# Tuning a minibinder against a Sphingomonas RelE/ParE family toxin

The binder covered a surface made of two helices and the neighbouring strands and loops of its target, a type II toxin-antitoxin system RelE/ParE family toxin from Sphingomonas. That surface offered exposed hydrophobic side chains, several acidic residues and a stretch of accessible backbone near the N-terminus. The starting design, a 74-residue helical minibinder, met it mainly with its second helix.

Target sequence (possibly one domain of the protein): MAEYRLTPRAQRDLDGVFDYTVARWGVAQAMRYTDFIEAACADAAEAPQQAQGCANIRPGYRRRSVEQHVVYFRPTSYGIAVIRILHQRMDATRHL

Starting binder: MSLAEKAKEALKYYIEEYKKGKISEKDLAKMYKFYRDIKTIERWAKGGDDDDDDDVEEYKELYKEVKKEFKEFI

All structures and binding effects here were computed by a model that predicts and assesses complexes, and none was measured. Each mutant carried one substitution and was compared with the working design, the best one up to that point.

## 1. E25→L

E25→L, in the binder's second helix, came out far behind the starting design in the prediction. The glutamate had rested against target V22 and V27 and hydrogen bonded to the backbone of V27. Leucine kept only the nonpolar contact with V27, and binder L28 also lost touch with target M31. Two valines can make a site look purely hydrophobic, but this one probably also needed a partner for the backbone.

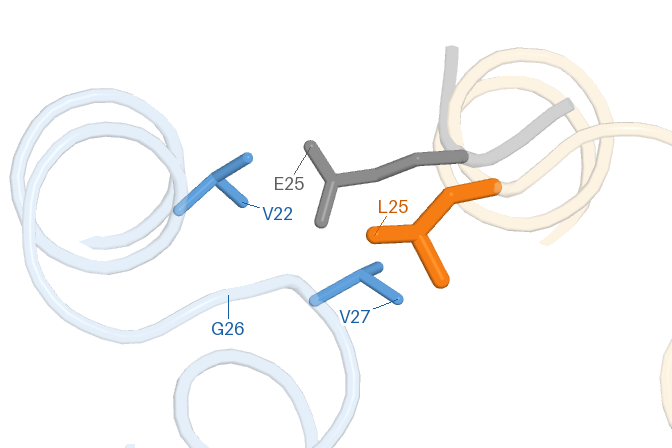
E25→L beside target V22, G26 and V27, with the old side chain in gray, the new one in orange and target residues in blue. Dashes in these pictures mark polar contacts in a single prediction; a bond that most other predictions lack is treated as absent in the text.

## 2. R36→E

Predicted binding was reduced by R36→E, in the middle of the same helix. The arginine had formed salt bridges with target D15 and E38, hydrogen bonded to Q11, and lain against L14 and T34. Glutamate did none of this and put a negative charge near target D35 and E38, a likely source of repulsion.

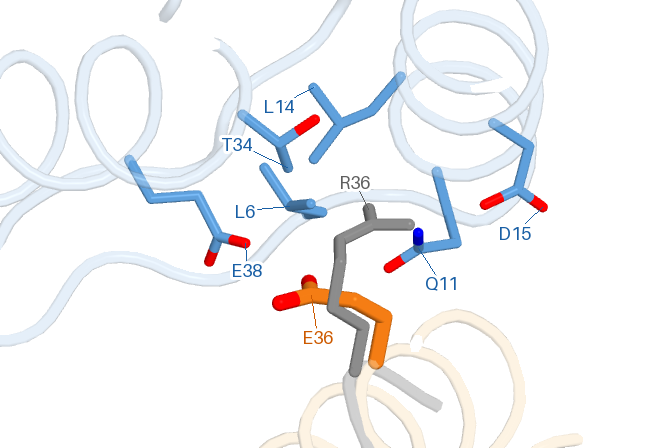
R36→E with target L6, Q11, L14, D15, T34 and E38.

## 3. Y59→F

With Y59→F, in the binder's third helix, predicted binding was essentially unchanged. Tyrosine had leaned on target P8, and phenylalanine touched both P8 and T7. The hydroxyl seemed dispensable here, but removing it brought no clear benefit, so the starting design stayed in place.

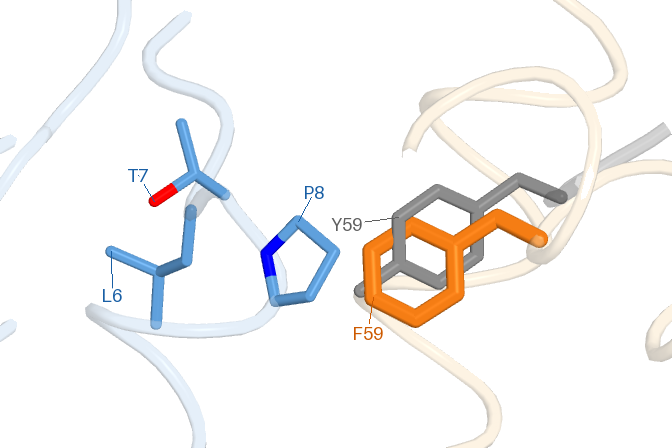
Y59→F near target L6, T7 and P8.

## 4. D49→E

D49→E, in the acidic loop after the binder's second helix, came out ahead in the prediction. Neither side chain made a lasting contact with the target, so the differences lay elsewhere. Binder R43 gained packing and a backbone hydrogen bond with target R5, and binder K46 reached target E3, while the salt bridge from binder D53 to target R74 disappeared.

The extra methylene may have let the loop and helix end settle differently against the target's first strand, though that is only an inference. This mutant became the working design.

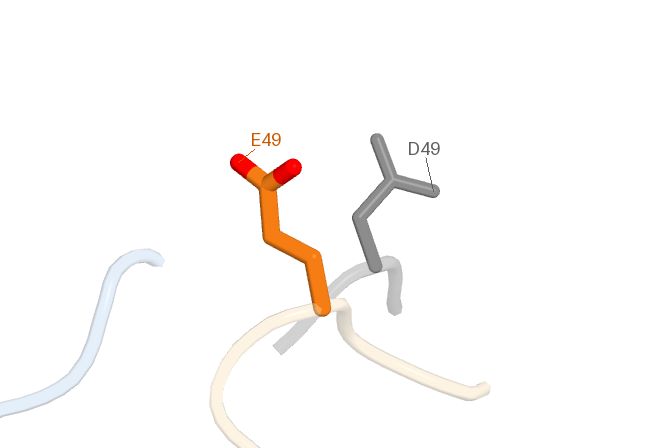
D49→E, with the old binder laid onto the new pose and no target residue close enough to draw.

## 5. D50→G

The neighbouring loop substitution D50→G was expected to hurt. In the working design, D50 touched target T76 and hydrogen bonded to R74 and S77, including the S77 backbone. Glycine merely grazed target R5, and the new contacts of binder R43 and K46 were lost as well. The aspartate probably anchored the loop, whereas glycine removed the carboxylate and added flexibility.

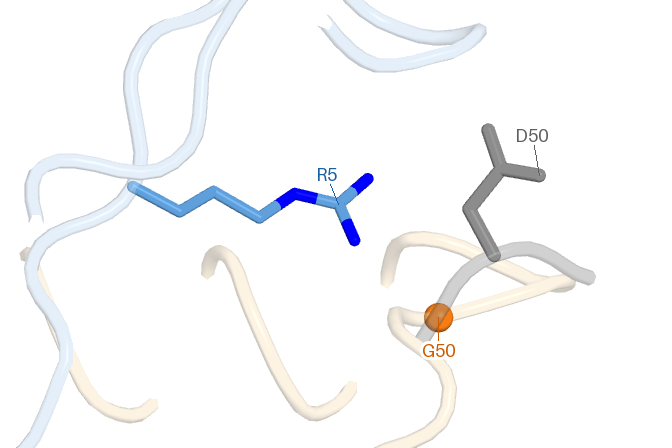
D50→G near target R5, with the old binder laid onto the new pose.

## 6. K33→R

K33→R, in the second helix, reduced predicted binding. Lysine had packed against target D15 and F18 and paired with D19. Arginine kept all of that and added a salt bridge to D15, so the contacts did not explain the result. An extra ion pair in a model is no guarantee of a better design.

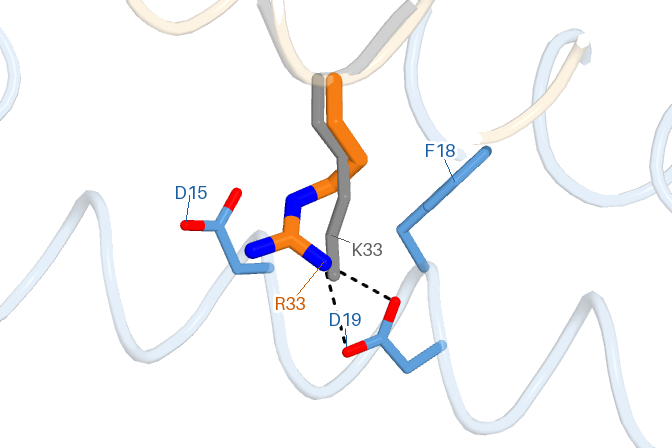
K33→R with target D15, F18 and D19.

## 7. Y59→Q

Y59→Q fell behind the working design in the prediction. With E49 present, the tyrosine packed against target T7 and P8 and hydrogen bonded to the backbone of L6 and T7. Glutamine only brushed P8, and binder R43 and K46 lost their contacts with target R5 and E3. A flexible polar side chain was probably a poor cover for the proline ring.

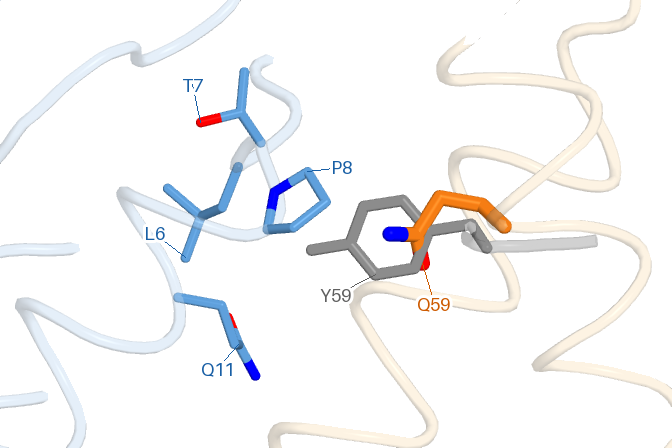
Y59→Q with target L6, T7, P8 and Q11.

## 8. Y59→R

Y59→R was predicted to destabilize the complex substantially. Arginine still reached target P8 but gave up the tyrosine's other contacts. Although binder W44 picked up P8, binder R36 lost a hydrogen bond to target Q11, and binder R43 lost hydrogen bonds to target Y4 and R5. A long, charged side chain here seemed to unsettle the second helix.

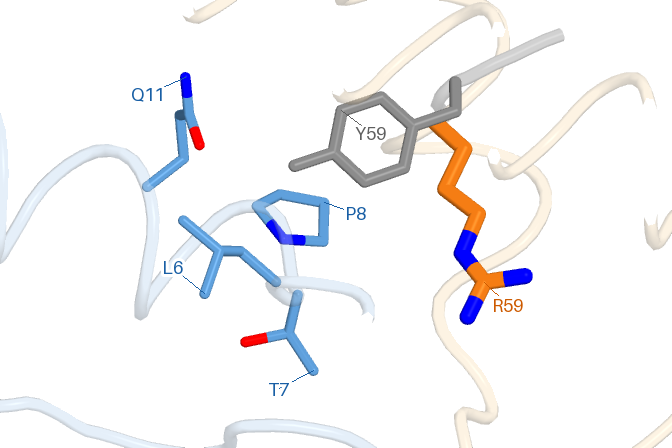
Y59→R with target L6, T7, P8 and Q11.

## 9. Y18→T

Predicted binding dropped with Y18→T, in the binder's first helix. Tyrosine had reached across to target V27, while threonine made no persistent contact and was presumably too short. Binder E25 also lost its hydrogen bond to the V27 backbone, and binder D50 lost bonds to target R74 and S77. The ring may have helped hold the whole pose.

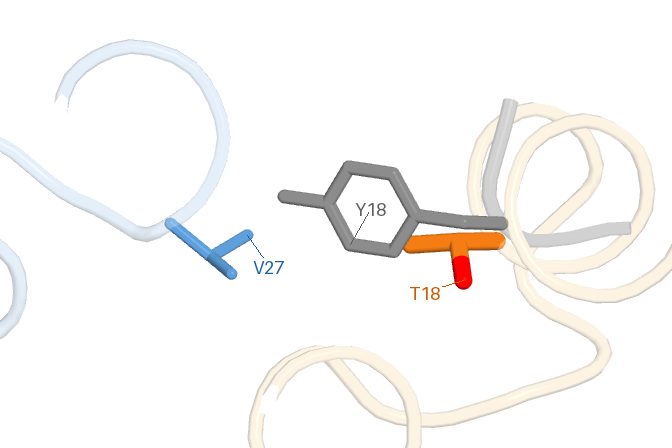
Y18→T beside target V27.

## 10. Y32→M

The prediction put Y32→M, in the second helix, behind the working design. Tyrosine had spanned target F18, M31, T34 and D35, with a hydrogen bond to D35. Methionine retained only F18 and M31. One turn along, binder R36 traded a hydrogen bond to target Q11 and its D15 salt bridge for a hydrogen bond to T34. A broad ring with a polar tip apparently suited this boundary between hydrophobic and acidic surface.

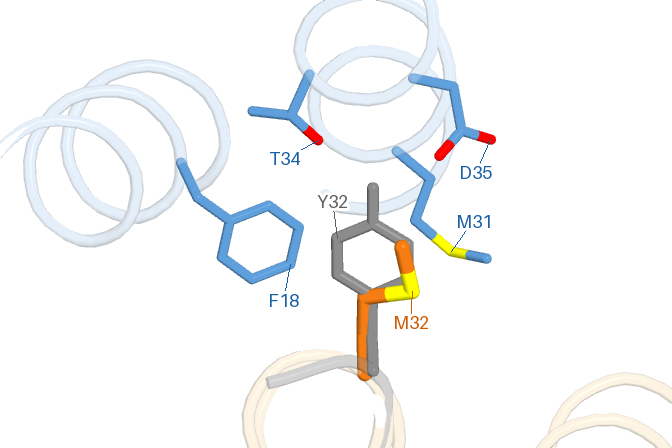
Y32→M with target F18, M31, T34 and D35.

## 11. R36→T

R36→T was expected to hurt badly. Threonine hardly reached target Q11, D15 and E38, so the arginine's salt bridges, hydrogen bonds and packing were gone. Binder Y32 and T40, on either side, also lost packing against target D35 and Q11, respectively. Since a neutral replacement fared poorly too, repulsion was unlikely to be the whole story in mutant 2. Arginine's reach and positive charge probably both mattered.

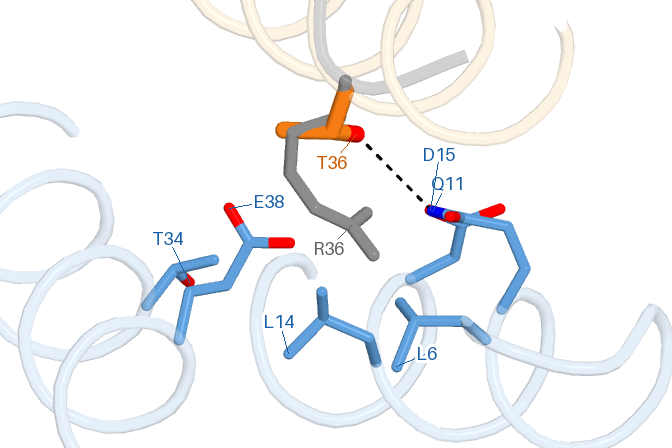
R36→T with target L6, Q11, L14, D15, T34 and E38.

## 12. L28→G

L28→G, early in the second helix, sharply reduced predicted binding. Leucine had nestled against target V27 and M31, while glycine kept only a faint contact with V27. No other contacts changed, which pointed to the missing hydrophobic packing, perhaps compounded by glycine's tendency to weaken helices.

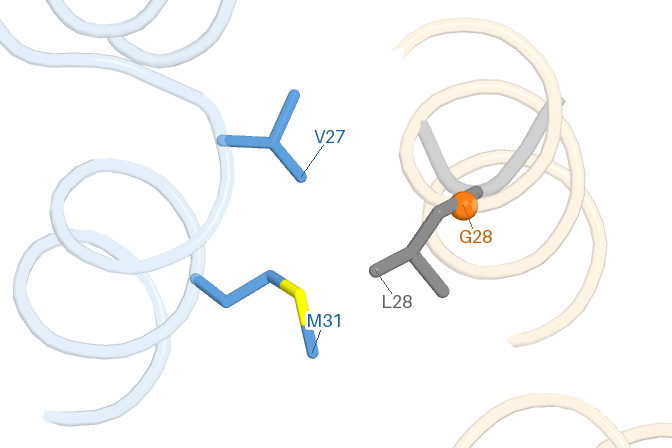
L28→G with target V27 and M31.

## 13. T40→Y

T40→Y, further along that helix, was predicted to destabilize the complex. Threonine had touched and hydrogen bonded to target Q11. Tyrosine instead hydrogen bonded to target Y4 and E38 and packed against both, as well as L6. However, binder R36 lost its salt bridge to E38 and a hydrogen bond to Q11. The larger residue probably won its own contacts at the arginine's expense.

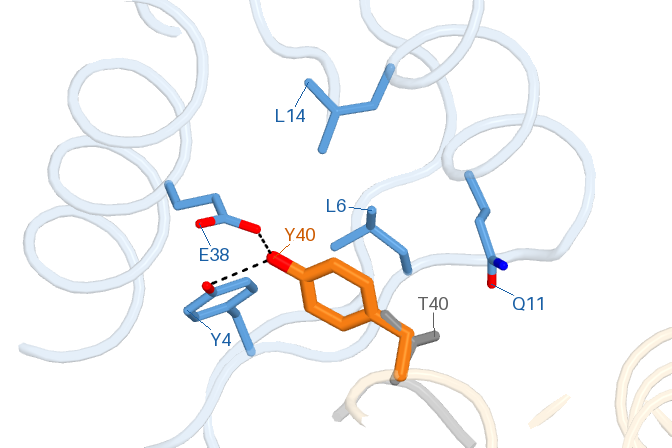
T40→Y with target Y4, L6, Q11, L14 and E38.

## 14. D55→E

D55→E, in the third helix, left predicted binding about where it was. Aspartate had touched target T7 and P8, while glutamate kept P8 and formed a salt bridge with R12. Meanwhile binder K46 let go of target E3, and binder D50 lost hydrogen bonds to target R74 and the S77 backbone. Gains and losses may have cancelled, and the substitution was not kept.

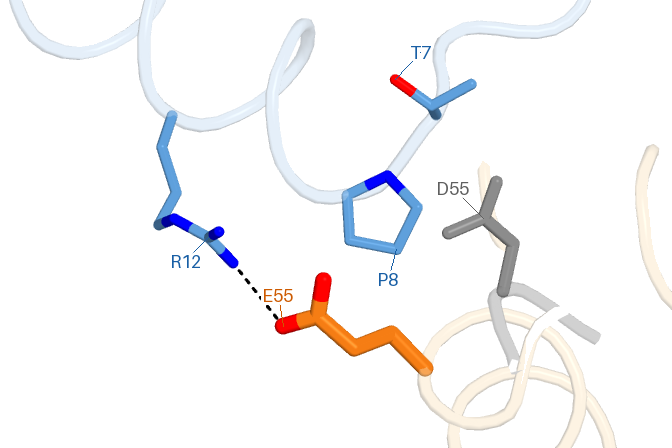
D55→E with target T7, P8 and R12.

## 15. E25→M

E25→M came out behind in the prediction. Methionine covered target V22, G26 and V27 but lacked the glutamate's hydrogen bond to the V27 backbone. At the far end of the helix, several contacts with target E3 and R5 also vanished. Both hydrophobic replacements at position 25 had lost the same hydrogen bond, suggesting that packing could not make up for it.

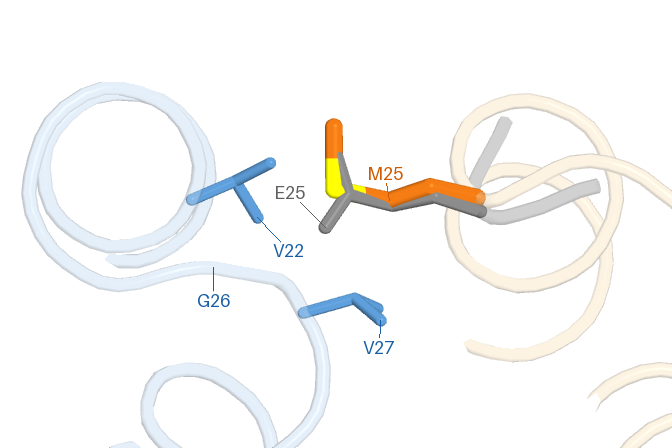
E25→M with target V22, G26 and V27.

## 16. L28→Y

Predicted binding was greatly reduced by L28→Y. Tyrosine touched target V27 and M31, just as leucine had, but binder Y32 lost its packing against target T34 and D35, and binder R36 lost a hydrogen bond to target Q11. The bulky ring may have nudged the helix out of position. Together with the glycine result, this suggested a site with a narrow size preference.

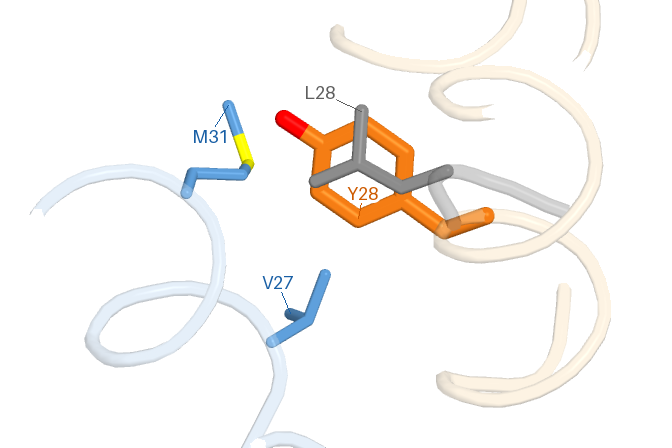
L28→Y with target V27 and M31.

## 17. Y59→I

Y59→I improved predicted binding. Isoleucine packed only against target P8, giving up the tyrosine's contact with T7 and its hydrogen bonds to the L6 and T7 backbone. Hydrogen bonds from binder R43 to the target Y4 backbone and from binder D51 to target Y78 also went, so the contacts alone did not account for the gain.

Across this position, phenylalanine was neutral and isoleucine favorable, while glutamine and arginine were unfavorable. That pattern suggested a preference for nonpolar surface against the proline. The substitution was kept.

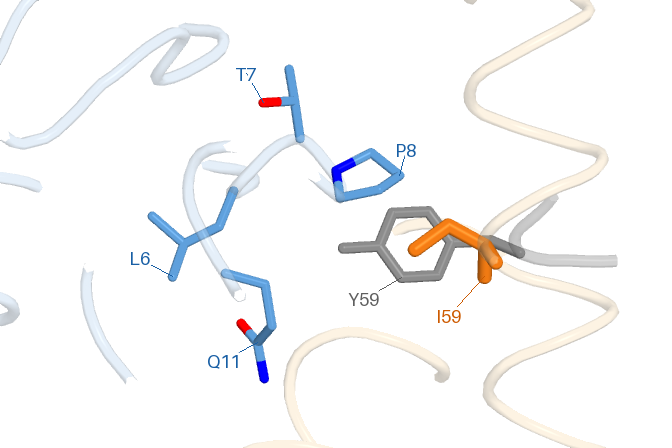
Y59→I with target L6, T7, P8 and Q11.

## The resulting design

The best design overall combined D49→E and Y59→I. It came out far ahead of the starting design in the prediction, and its interface was modelled with confidence.

Final binder: MSLAEKAKEALKYYIEEYKKGKISEKDLAKMYKFYRDIKTIERWAKGGEDDDDDDVEEIKELYKEVKKEFKEFI

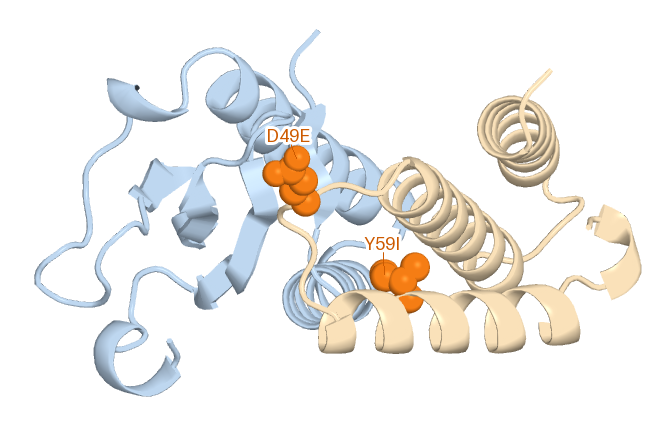
The whole final complex, with the target in pale blue, the binder in pale orange and the side chains that differ from the start as orange spheres.

## What this target wants from a binder

The predictions favored a helix joining the target's hydrophobic patch to its acidic one. At the hydrophobic end, they preferred a mid-sized leucine at binder position 28 against target V27 and M31, a long-reaching tyrosine at 18, and a glutamate at 25 to hydrogen bond with the V27 backbone. Tyrosine at 32 linked target F18 and M31 to D35.

In the centre, they favored arginine at binder position 36 between target D15 and E38, lysine at 33 facing D19, and a small polar residue at 40 beside Q11. Binder R43 and W44 lay along the target's first strand, though neither was varied. Beyond the helix, the preferences were glutamate at 49, an aspartate at 50 to hold the target's S77 loop, and a nonpolar residue at 59 against P8, with isoleucine the best tried.

The predictions argued against hydrophobic replacements at binder position 25, glycine at 28 or 50, bulky rings at 28 or 40, short or acidic residues at 36, and glutamine or arginine at 59. New contacts at a substituted position were an unreliable guide, particularly when they came at the cost of those made by its neighbours.